# Editing a nanobody against a MaoC family dehydratase

Our target was a MaoC family dehydratase from a Chloroflexota bacterium.

Target sequence: MAYQYDELQEGAELPNEHRTPTTEKVVGFCDATGNAGPQFLDPEFAQEKMGLPGPIVPGNMKQGFLDQYLRRHFGRNQITRLQLNHRRPDVHNAEMTIGGEVTRTYEAEGRRMVDLEIHIDNPQGDRSVRGAATIAFD

Starting nanobody, numbered sequentially and not by an antibody scheme: QLQLVESGGGLVQAGGSMRLSCAASGFSYIFSMGWHRQAPGKQRELVAKIVYEVTYYDDSVKGRFTISRDNTKNTVYLQMNSLKVEDTAVYYCAARVYVNGETLYYWGQGTQVTVSS

The predicted pose of the binder on its target:
């Protein structure tokens, strides 16, 4: 259920969502979008050239997860700002925890506004994506 | 020189088998290889493709055709079993490459497969 503005207080935590970007899902995303660099698909490239345990999830796929998360909680209300900082790679098949927190509620230009921190955590508890978003109500 | 070279086509009786191969040379990174076919008067259609290790098949060939890839040689194979007259077409090897942020398609010259009753 999408939030009503009056339900939101500064410091309120949004519910966690869990997503697992399986290899099949990442391959399908890369095939569909053409964002198909070897870091996303090739285990030898990831291990030997990047020092990673395996291929990683594309940043724009992770942005899609956060966009969907916001749409689930805020419905048709307009996302007026979405800024992401990609801090660490996420590997295939590792469960992500997606969450957020209300950081500010205010009015601007006659609209009721909510600022949010949003994030993706890997299974080790490292915050691989940190972001900021603004929702305008009405 | 960027090349895709098909081999293995020809004439076969219905119910028979045939194996196509396609060797890629000169490419730095191919993320997908596959086979398309074009029958007379029809549009070219996907038969099967392999995107890294994930395979996709057109419904008309599932259970009869098997695509495989030799990762060490950038070579893709199409094993075609239980062939039907309707499988008659020119078969084209295709490769998708990712270069400088762009996805590009490359095509072989095609190899004729003719299935006789």
């Amino acid at each position: 259920m999408a939030y009503q503005y009056d339900e939101l207080q500064e410091g309120a935590e949004l519910p966690n969502e869990h997503r697992t970007p399986t290899t099949e899902k990442v391959v399908g995303f890369c095939d569909a979008t053409g964002n198909a660099g070897p870091q996303f698909l090739d285990p030898e490239f990831a291990q030997e050239k990047m020092g990673l345990p395996g291929p990683i999830v594309p940043g724009n796929m992770k942005q899609g997860f956060l966009d969907q998360y916001l749409r689930r909680h805020f419905g048709r209300n307009q996302i007026t700002r979405l800024q992401l900082n990609h801090r660490r790679p996420d590997v295939h098949n590792a469960e992500m925890t997606i969450g957020g927190e209300v950081t500010r509620t205010y009015e601007a230009e006659g609209r009721r506004m909510v600022d949010l921190e949003i994030h993706i955590d890997n299974p080790q508890g490292d915050r691989s994506v940190r972001g900021a978003a603004t929702i305008a109500f009405d | 020189q960027l090349q895709l070279v098909e081999s293995g086509g020809g004439l076969v009786q219905a119910g028979g088998s045939m194996r196509l191969s396609c060797a890629a040379s000169g490419f730095s990174y191919i993320f997908s290889m596959g086979w398309h076919r074009q029958a007379p008067g029809k549009q070219r259609e996907l038969v099967a493709k392999i995107v890294y290790e994930v395979t996709y098949y057109d419904d008309s060939v599932k259970g009869r055709f098997t695509i495989s890839r030799d990762n060490t040689k950038n070579t893709v194979y199409l094993q075609m079993n239980s062939l039907k007259v309707e499988d008659t077409a020119v078969y084209y090897c295709a490769a998708r490459v990712y270069v400088n942020g762009e996805t590009l398609y490359y095509w072989g010259q095609g190899t004729q497969v003719t299935v006789s009753s």

The structures and binding effects we will discuss were all computed, not measured, so take each as a prediction.

## 1. Tyr98His

We begin in the binder's CDR3, where Tyr98 lay against the target loop of Asn35, Ala36 and Gly37. The first candidate was modified through Tyr98His, and its predicted affinity fell.

The variant could not be placed reliably on the target, so Tyr98 stayed. Histidine is smaller and more polar, and it may have covered that loop less well.

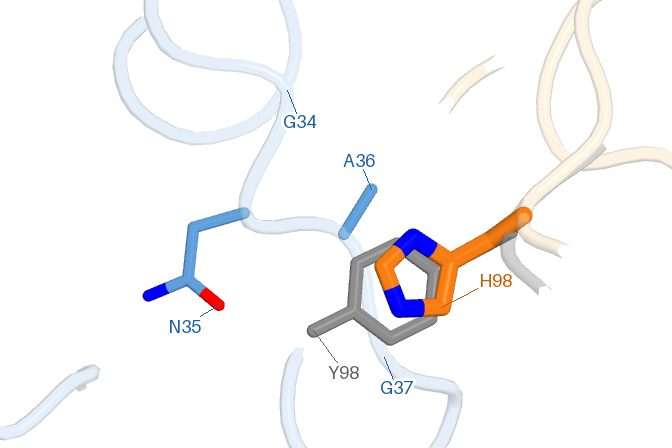
Tyr98His beside target residues Gly34 to Gly37, with the old side chain in gray, the new one in orange and the target's residues in blue. Here and below, any dashes link polar atoms that lie close in one sampled model; the text goes by what most predictions agree on, which may be fewer bonds.

## 2. Tyr52Glu

Over in CDR2, Tyr52 rested against the target's Pro43. Putting Tyr52Glu into the binder greatly weakened predicted binding.

No dependable bound arrangement emerged, and the edit was dropped. Proline offers a nonpolar ring, which would probably give a carboxylate little in return for the water it shed.

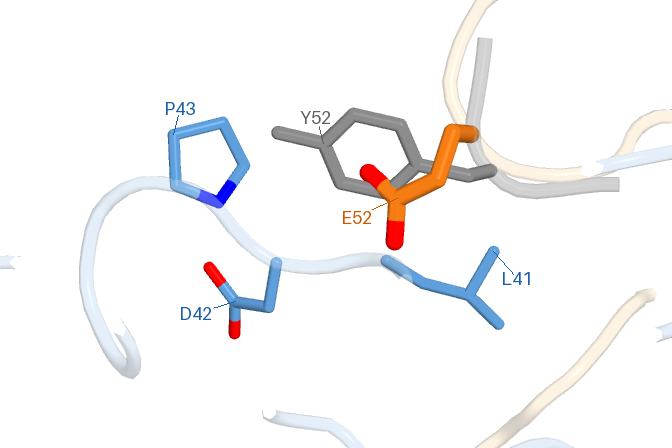
Tyr52Glu, overlaid on the earlier design's pose, with target Leu41, Asp42 and Pro43.

## 3. Thr103Leu

Thr103, in CDR3, made a hydrogen bond to the backbone of target Gly34. When Thr103Leu was set against the best design so far, the predicted advantage went to the existing design.

The candidate's placement was uncertain. Leucine has no hydroxyl, so losing that hydrogen bond is a plausible cause, though added bulk could also have mattered.

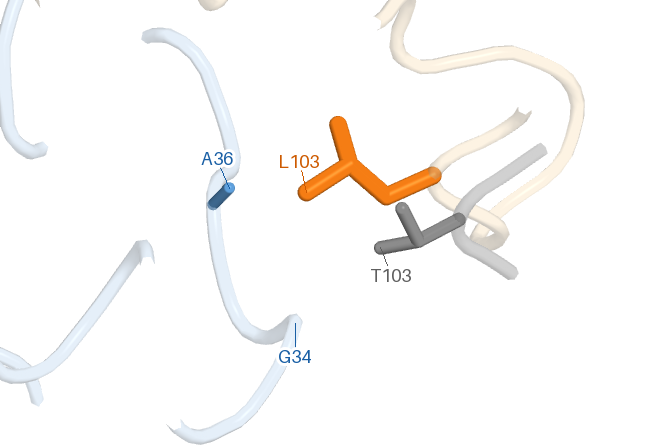
Thr103Leu with target Gly34 and Ala36.

## 4. Tyr98Trp

Now back to the binder's Tyr98, lying along target Asn35, Ala36 and Gly37. The predicted outcome of Tyr98Trp was essentially no change in binding.

Tryptophan touched the same residues. This stretch has little side-chain bulk, and either large aromatic could apparently lie across it. The tyrosine was retained.

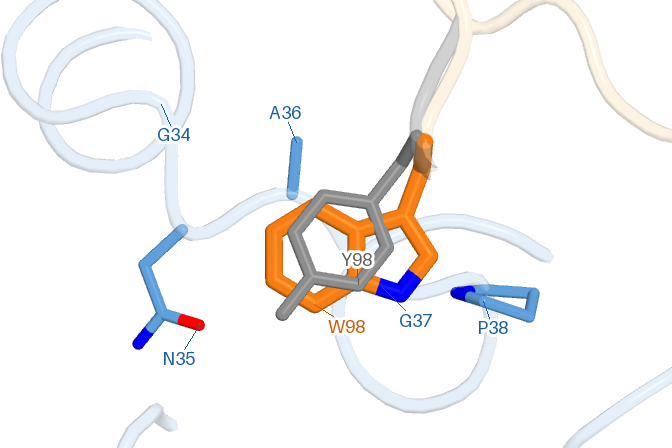
Tyr98Trp along target residues Gly34 to Pro38.

## 5. Val51Ile

In CDR2, Val51 sat against Val27 and Asp31 on a target helix. For predicted binding, Val51Ile was beneficial, and this candidate became the best design so far.

Isoleucine kept those neighbors and also reached target Leu41, while the binder's Thr103 settled against target Gly34. The extra carbon probably filled a little spare nonpolar space.

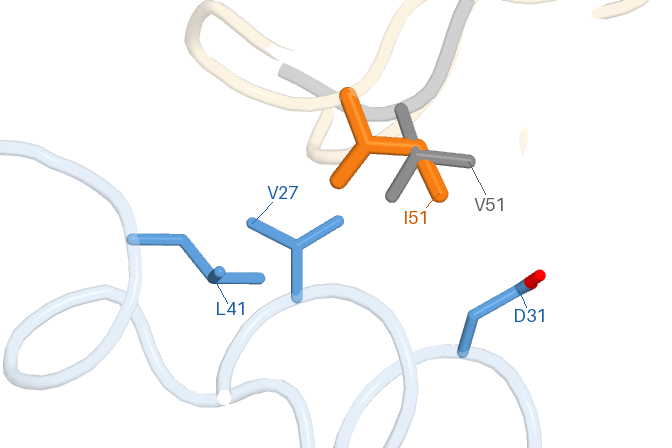
Val51Ile among target Val27, Asp31 and Leu41.

## 6. Tyr98Gly

With Ile51 in place, Tyr98Gly removed the CDR3 side chain that covered target Asn35, Ala36 and Gly37. The binder bearing this edit was predicted to engage the target less tightly than the best design so far, and it was set aside.

Glycine only grazed target Ala36. The binder's Phe31 picked up contacts with target Cys30 and Asp31, but these apparently did not make up for the missing ring.

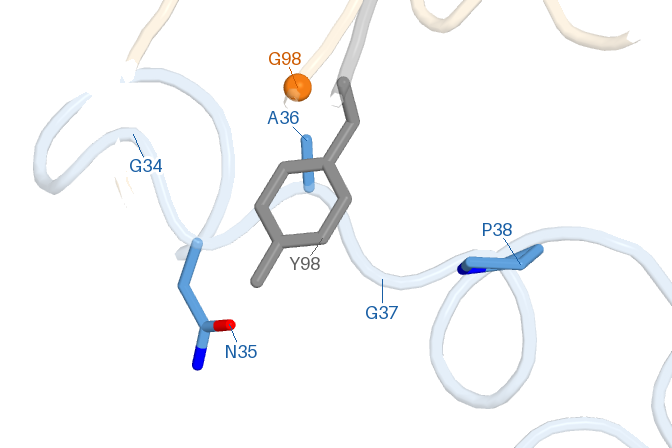
Tyr98Gly beside target residues Gly34 to Pro38.

## 7. Tyr52Met

By this stage, Tyr52 in CDR2 touched target Thr23, Val27, Leu41, Pro43 and Pro55. The binder was modified through Tyr52Met, and its predicted affinity rose, so the edit was carried forward.

Methionine kept these contacts except Pro55, and the binder's Arg96 lost its hydrogen bond to the backbone of target Asp31. Notice that the contacts alone do not explain the gain. Perhaps a flexible, uncharged chain fitted this largely nonpolar patch more comfortably than a rigid ring.

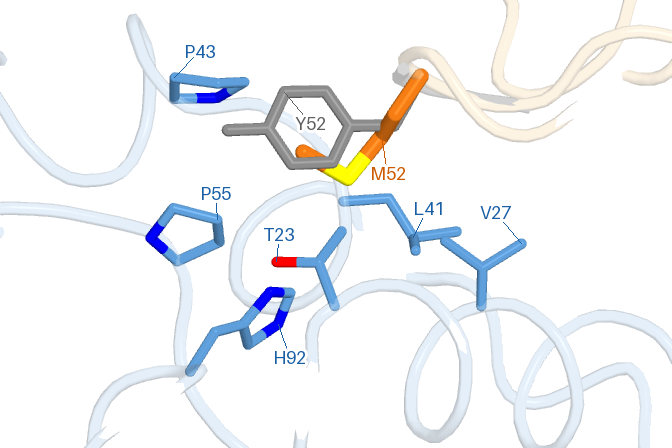
Tyr52Met with target Thr23, Val27, Leu41, Pro43, Pro55 and His92.

## 8. Tyr29Phe

Let us turn to CDR1, where Tyr29 hydrogen-bonded to the backbone of target Ala36 and leaned on Gly37 and Pro38. Tyr29Phe in the binder left predicted binding about as it was, and the edit was not adopted.

Phenylalanine gave up the hydrogen bond and lay against target Pro38 and Asp42. We can infer that the ring mattered more than its hydroxyl.

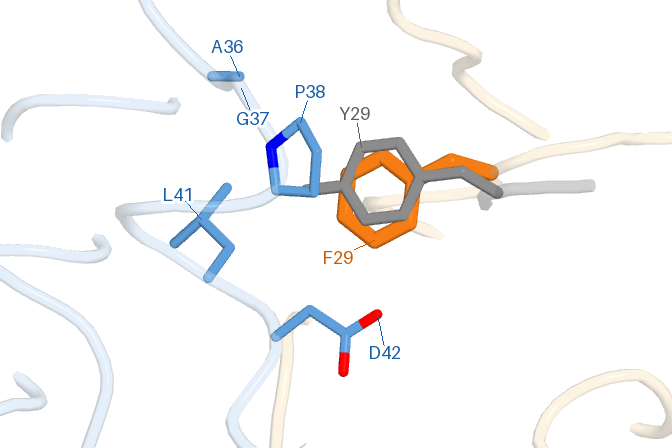
Tyr29Phe near target Ala36, Gly37, Pro38 and Asp42.

## 9. Lys49Tyr

Lys49, in CDR2, formed a salt bridge with target Asp31. In the comparison of Lys49Tyr with the best design so far, the predicted advantage went to the variant, which took its place.

Tyrosine both hydrogen-bonded to Asp31 and rested against it, although the binder's Thr103 lost its packing against target Gly34. A stiff ring holding a hydroxyl in position may have suited this aspartate better than a mobile lysine did.

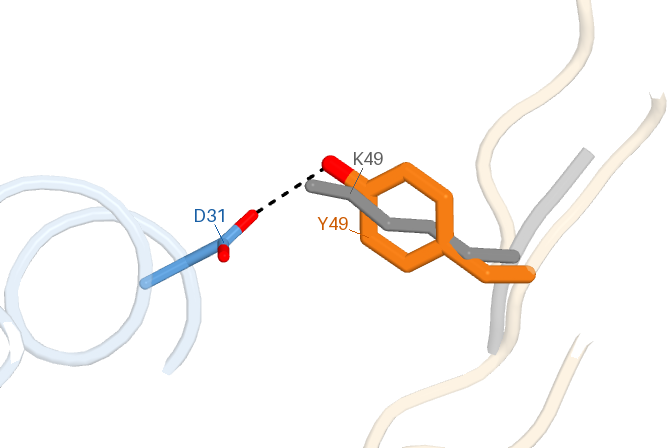
Lys49Tyr facing target Asp31.

## 10. Tyr49Trp

The next candidate exchanged that new Tyr49, with its hydrogen bond and close fit to target Asp31, for tryptophan. The outcome of Tyr49Trp was a large loss in predicted binding, and Tyr49 stayed.

The modeled complex was too uncertain to interpret. Tryptophan is bulkier and carries its hydrogen-bond donor elsewhere, so being aromatic was probably not enough.

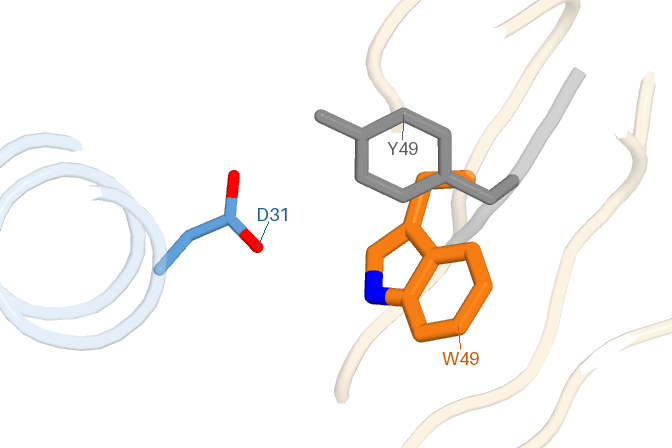
Tyr49Trp next to target Asp31.

## 11. Tyr29Asn

In CDR1, Tyr29 still bonded to the backbone of target Ala36, and it now touched Gly37, Pro38 and Asp42. For predicted binding, Tyr29Asn was detrimental, and it was discarded.

Asparagine made no consistent contact with the target. It can form hydrogen bonds, but it probably lacked the reach and broad face of the ring.

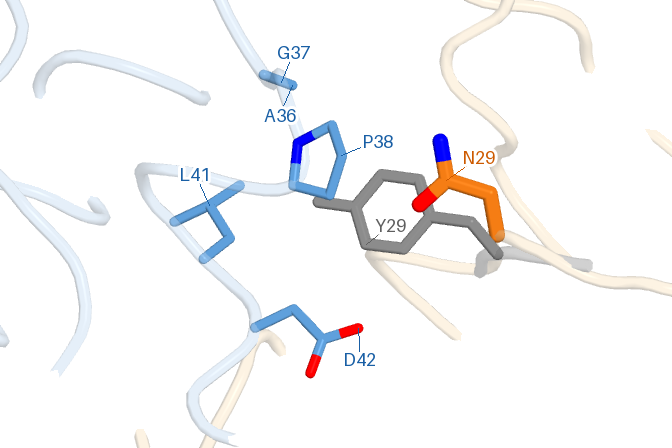
Tyr29Asn with target Ala36, Gly37, Pro38 and Asp42.

## 12. Arg96Thr

Arg96 reached from CDR3 to form a salt bridge with target Asp31. The binder bearing Arg96Thr was expected to hold the target far less tightly than the best design so far, so the arginine remained.

No trustworthy binding position was found. Threonine is short and neutral, and it likely left the aspartate without a countercharge.

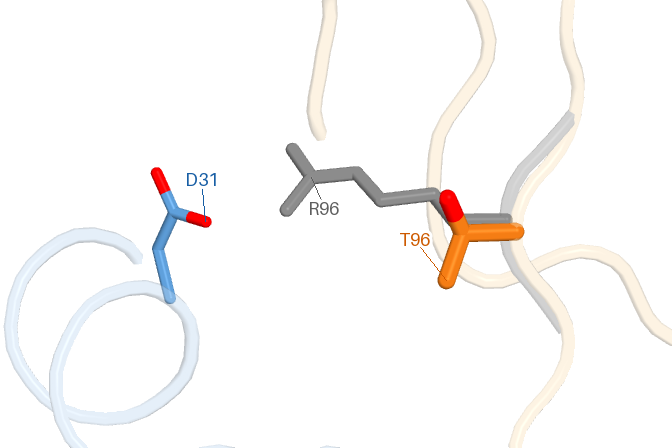
Arg96Thr, superimposed on the earlier design's pose, with target Asp31.

## 13. Ile51Trp

Recall that Ile51 in CDR2 nestled among target Val27, Asp31 and Leu41. Here the binder was modified through Ile51Trp, and its predicted affinity fell sharply.

The candidate had no convincing fit and was not kept. A space that accommodated valine or isoleucine was probably too small for an indole.

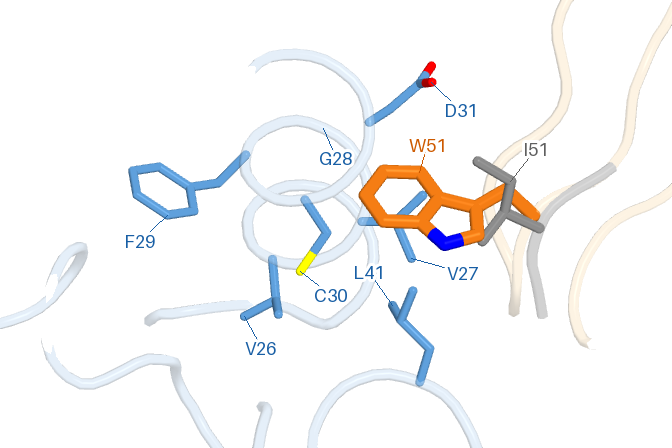
Ile51Trp, laid onto the earlier design's pose, with target residues Val26 to Asp31 and Leu41.

## 14. Met52Arg

Next door, the binder's Met52 contacted target Thr23, Val27, Leu41, Pro43 and, by now, His92. Met52Arg in the binder severely weakened predicted binding, and methionine stayed.

How this variant would sit was unresolved. Glutamate had also fared badly here, which suggests that this mostly nonpolar patch disfavored charge of either sign.

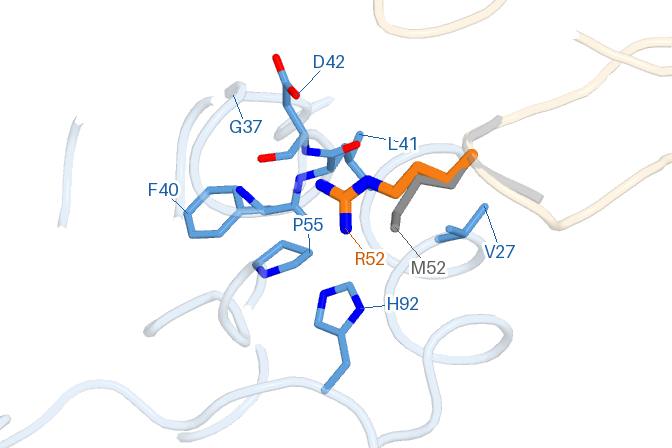
Met52Arg, overlaid on the earlier design's pose, with target residues including Val27, Leu41, Pro55 and His92.

## 15. Tyr98Gly with Tyr49 and Met52 present

Tyr98Gly came up again, now in a binder carrying Tyr49 and Met52, where Tyr98 still covered target Asn35, Ala36 and Gly37. Between this candidate and the best design so far, the predicted advantage lay heavily with the existing design.

This time no reliable complex emerged. The CDR2 edits had apparently not made the ring dispensable, and glycine may also have loosened CDR3.

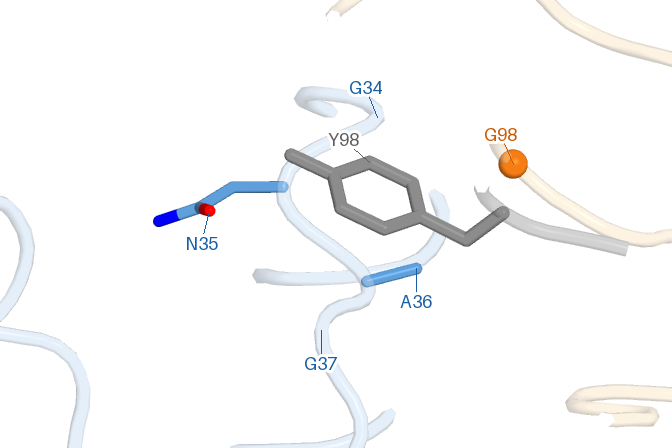
Tyr98Gly, placed on the earlier design's pose, beside target residues Gly34 to Gly37.

## 16. Tyr56Phe

Further along CDR2, Tyr56 touched target Val27. The outcome of Tyr56Phe for predicted binding was no appreciable change, and the tyrosine was kept.

Phenylalanine met the same valine. A valine side chain cannot hydrogen-bond, so the ring presumably supplied what this contact needed.

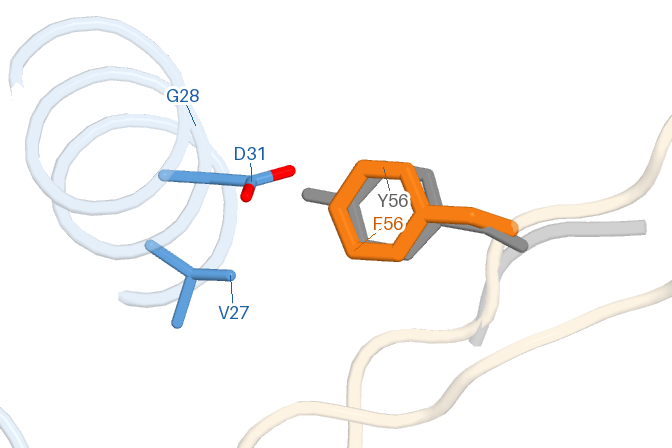
Tyr56Phe near target Val27, Gly28 and Asp31.

## 17. Tyr29Met

Tyr29Met put a flexible chain in place of the CDR1 tyrosine that bonded to target Ala36 and lay over Gly37, Pro38 and Asp42. For predicted binding, the edit was strongly detrimental, and it went no further.

The binder's position on the target was left in doubt. Since phenylalanine had been tolerated, the flat ring seems to have mattered more than nonpolar character alone. The contacts do not tell us why the loss was larger than with asparagine.

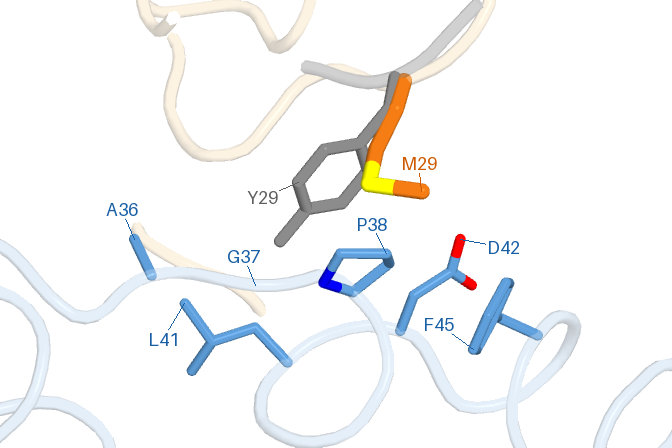
Tyr29Met, superimposed on the earlier design's pose, with target residues including Ala36, Gly37, Pro38 and Asp42.

## 18. Tyr49Arg

Tyr49Arg returned a positive charge to the CDR2 position where tyrosine touched and hydrogen-bonded to target Asp31. The binder bearing it was predicted to engage the target far less tightly than the best design so far, and Tyr49 remained.

Arginine did form a salt bridge with Asp31, while the binder's Tyr29 lost contact with target Asp42. That hardly accounts for so large a drop. Possibly the ring's fit was missed, or arginine crowded the binder's like-charged Arg96 at the same aspartate.

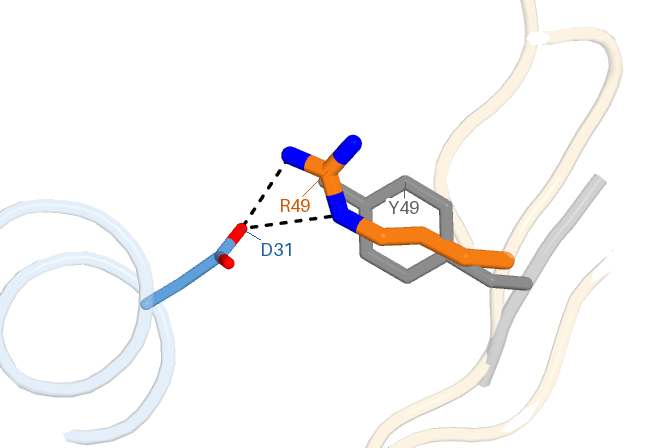
Tyr49Arg facing target Asp31.

## The final design and what this target wants

The best design overall was candidate 9, which carried Lys49Tyr, Val51Ile and Tyr52Met, all in CDR2. It was predicted to bind far better than the starting nanobody, and its interface was modeled with confidence.

Final sequence: QLQLVESGGGLVQAGGSMRLSCAASGFSYIFSMGWHRQAPGKQRELVAYIIMEVTYYDDSVKGRFTISRDNTKNTVYLQMNSLKVEDTAVYYCAARVYVNGETLYYWGQGTQVTVSS

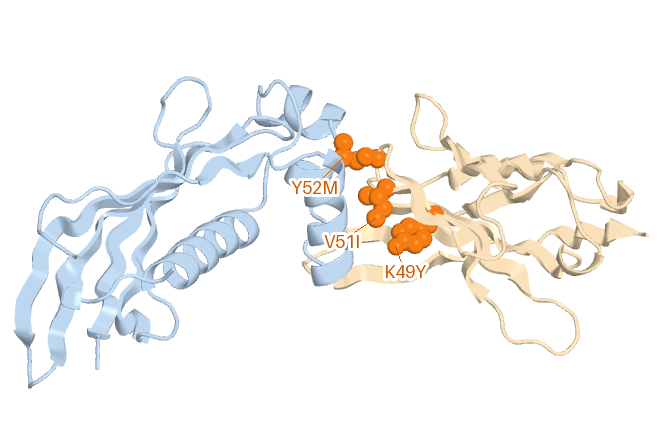
The whole final complex, with the target in pale blue, the binder in pale orange and the side chains changed by Lys49Tyr, Val51Ile and Tyr52Met as orange spheres.

So what should you take away? Around target Asp31, the predictions favored a salt bridge from the binder's Arg96, together with a hydrogen-bonding tyrosine at position 49. Against the nonpolar surface of target Val27, Leu41 and Pro43, they favored medium-sized hydrophobic side chains: isoleucine at binder position 51 and methionine at 52. At binder position 56, tyrosine and phenylalanine served about equally.

Along the target loop from Gly34 to Pro38, they favored broad rings on the binder, with tyrosine or phenylalanine at 29 and tyrosine or tryptophan at 98, as well as threonine over leucine at 103. The binder's Phe31 and Val54 also touched the target, and its framework Lys73 formed a salt bridge with target Asp42, but no edit tested their importance.

The predictions argued against a charge at binder position 52, tryptophan at 49 or 51, and giving up Arg96 or the large rings at 29 and 98. They also argued against arginine at 49, even though it made a salt bridge.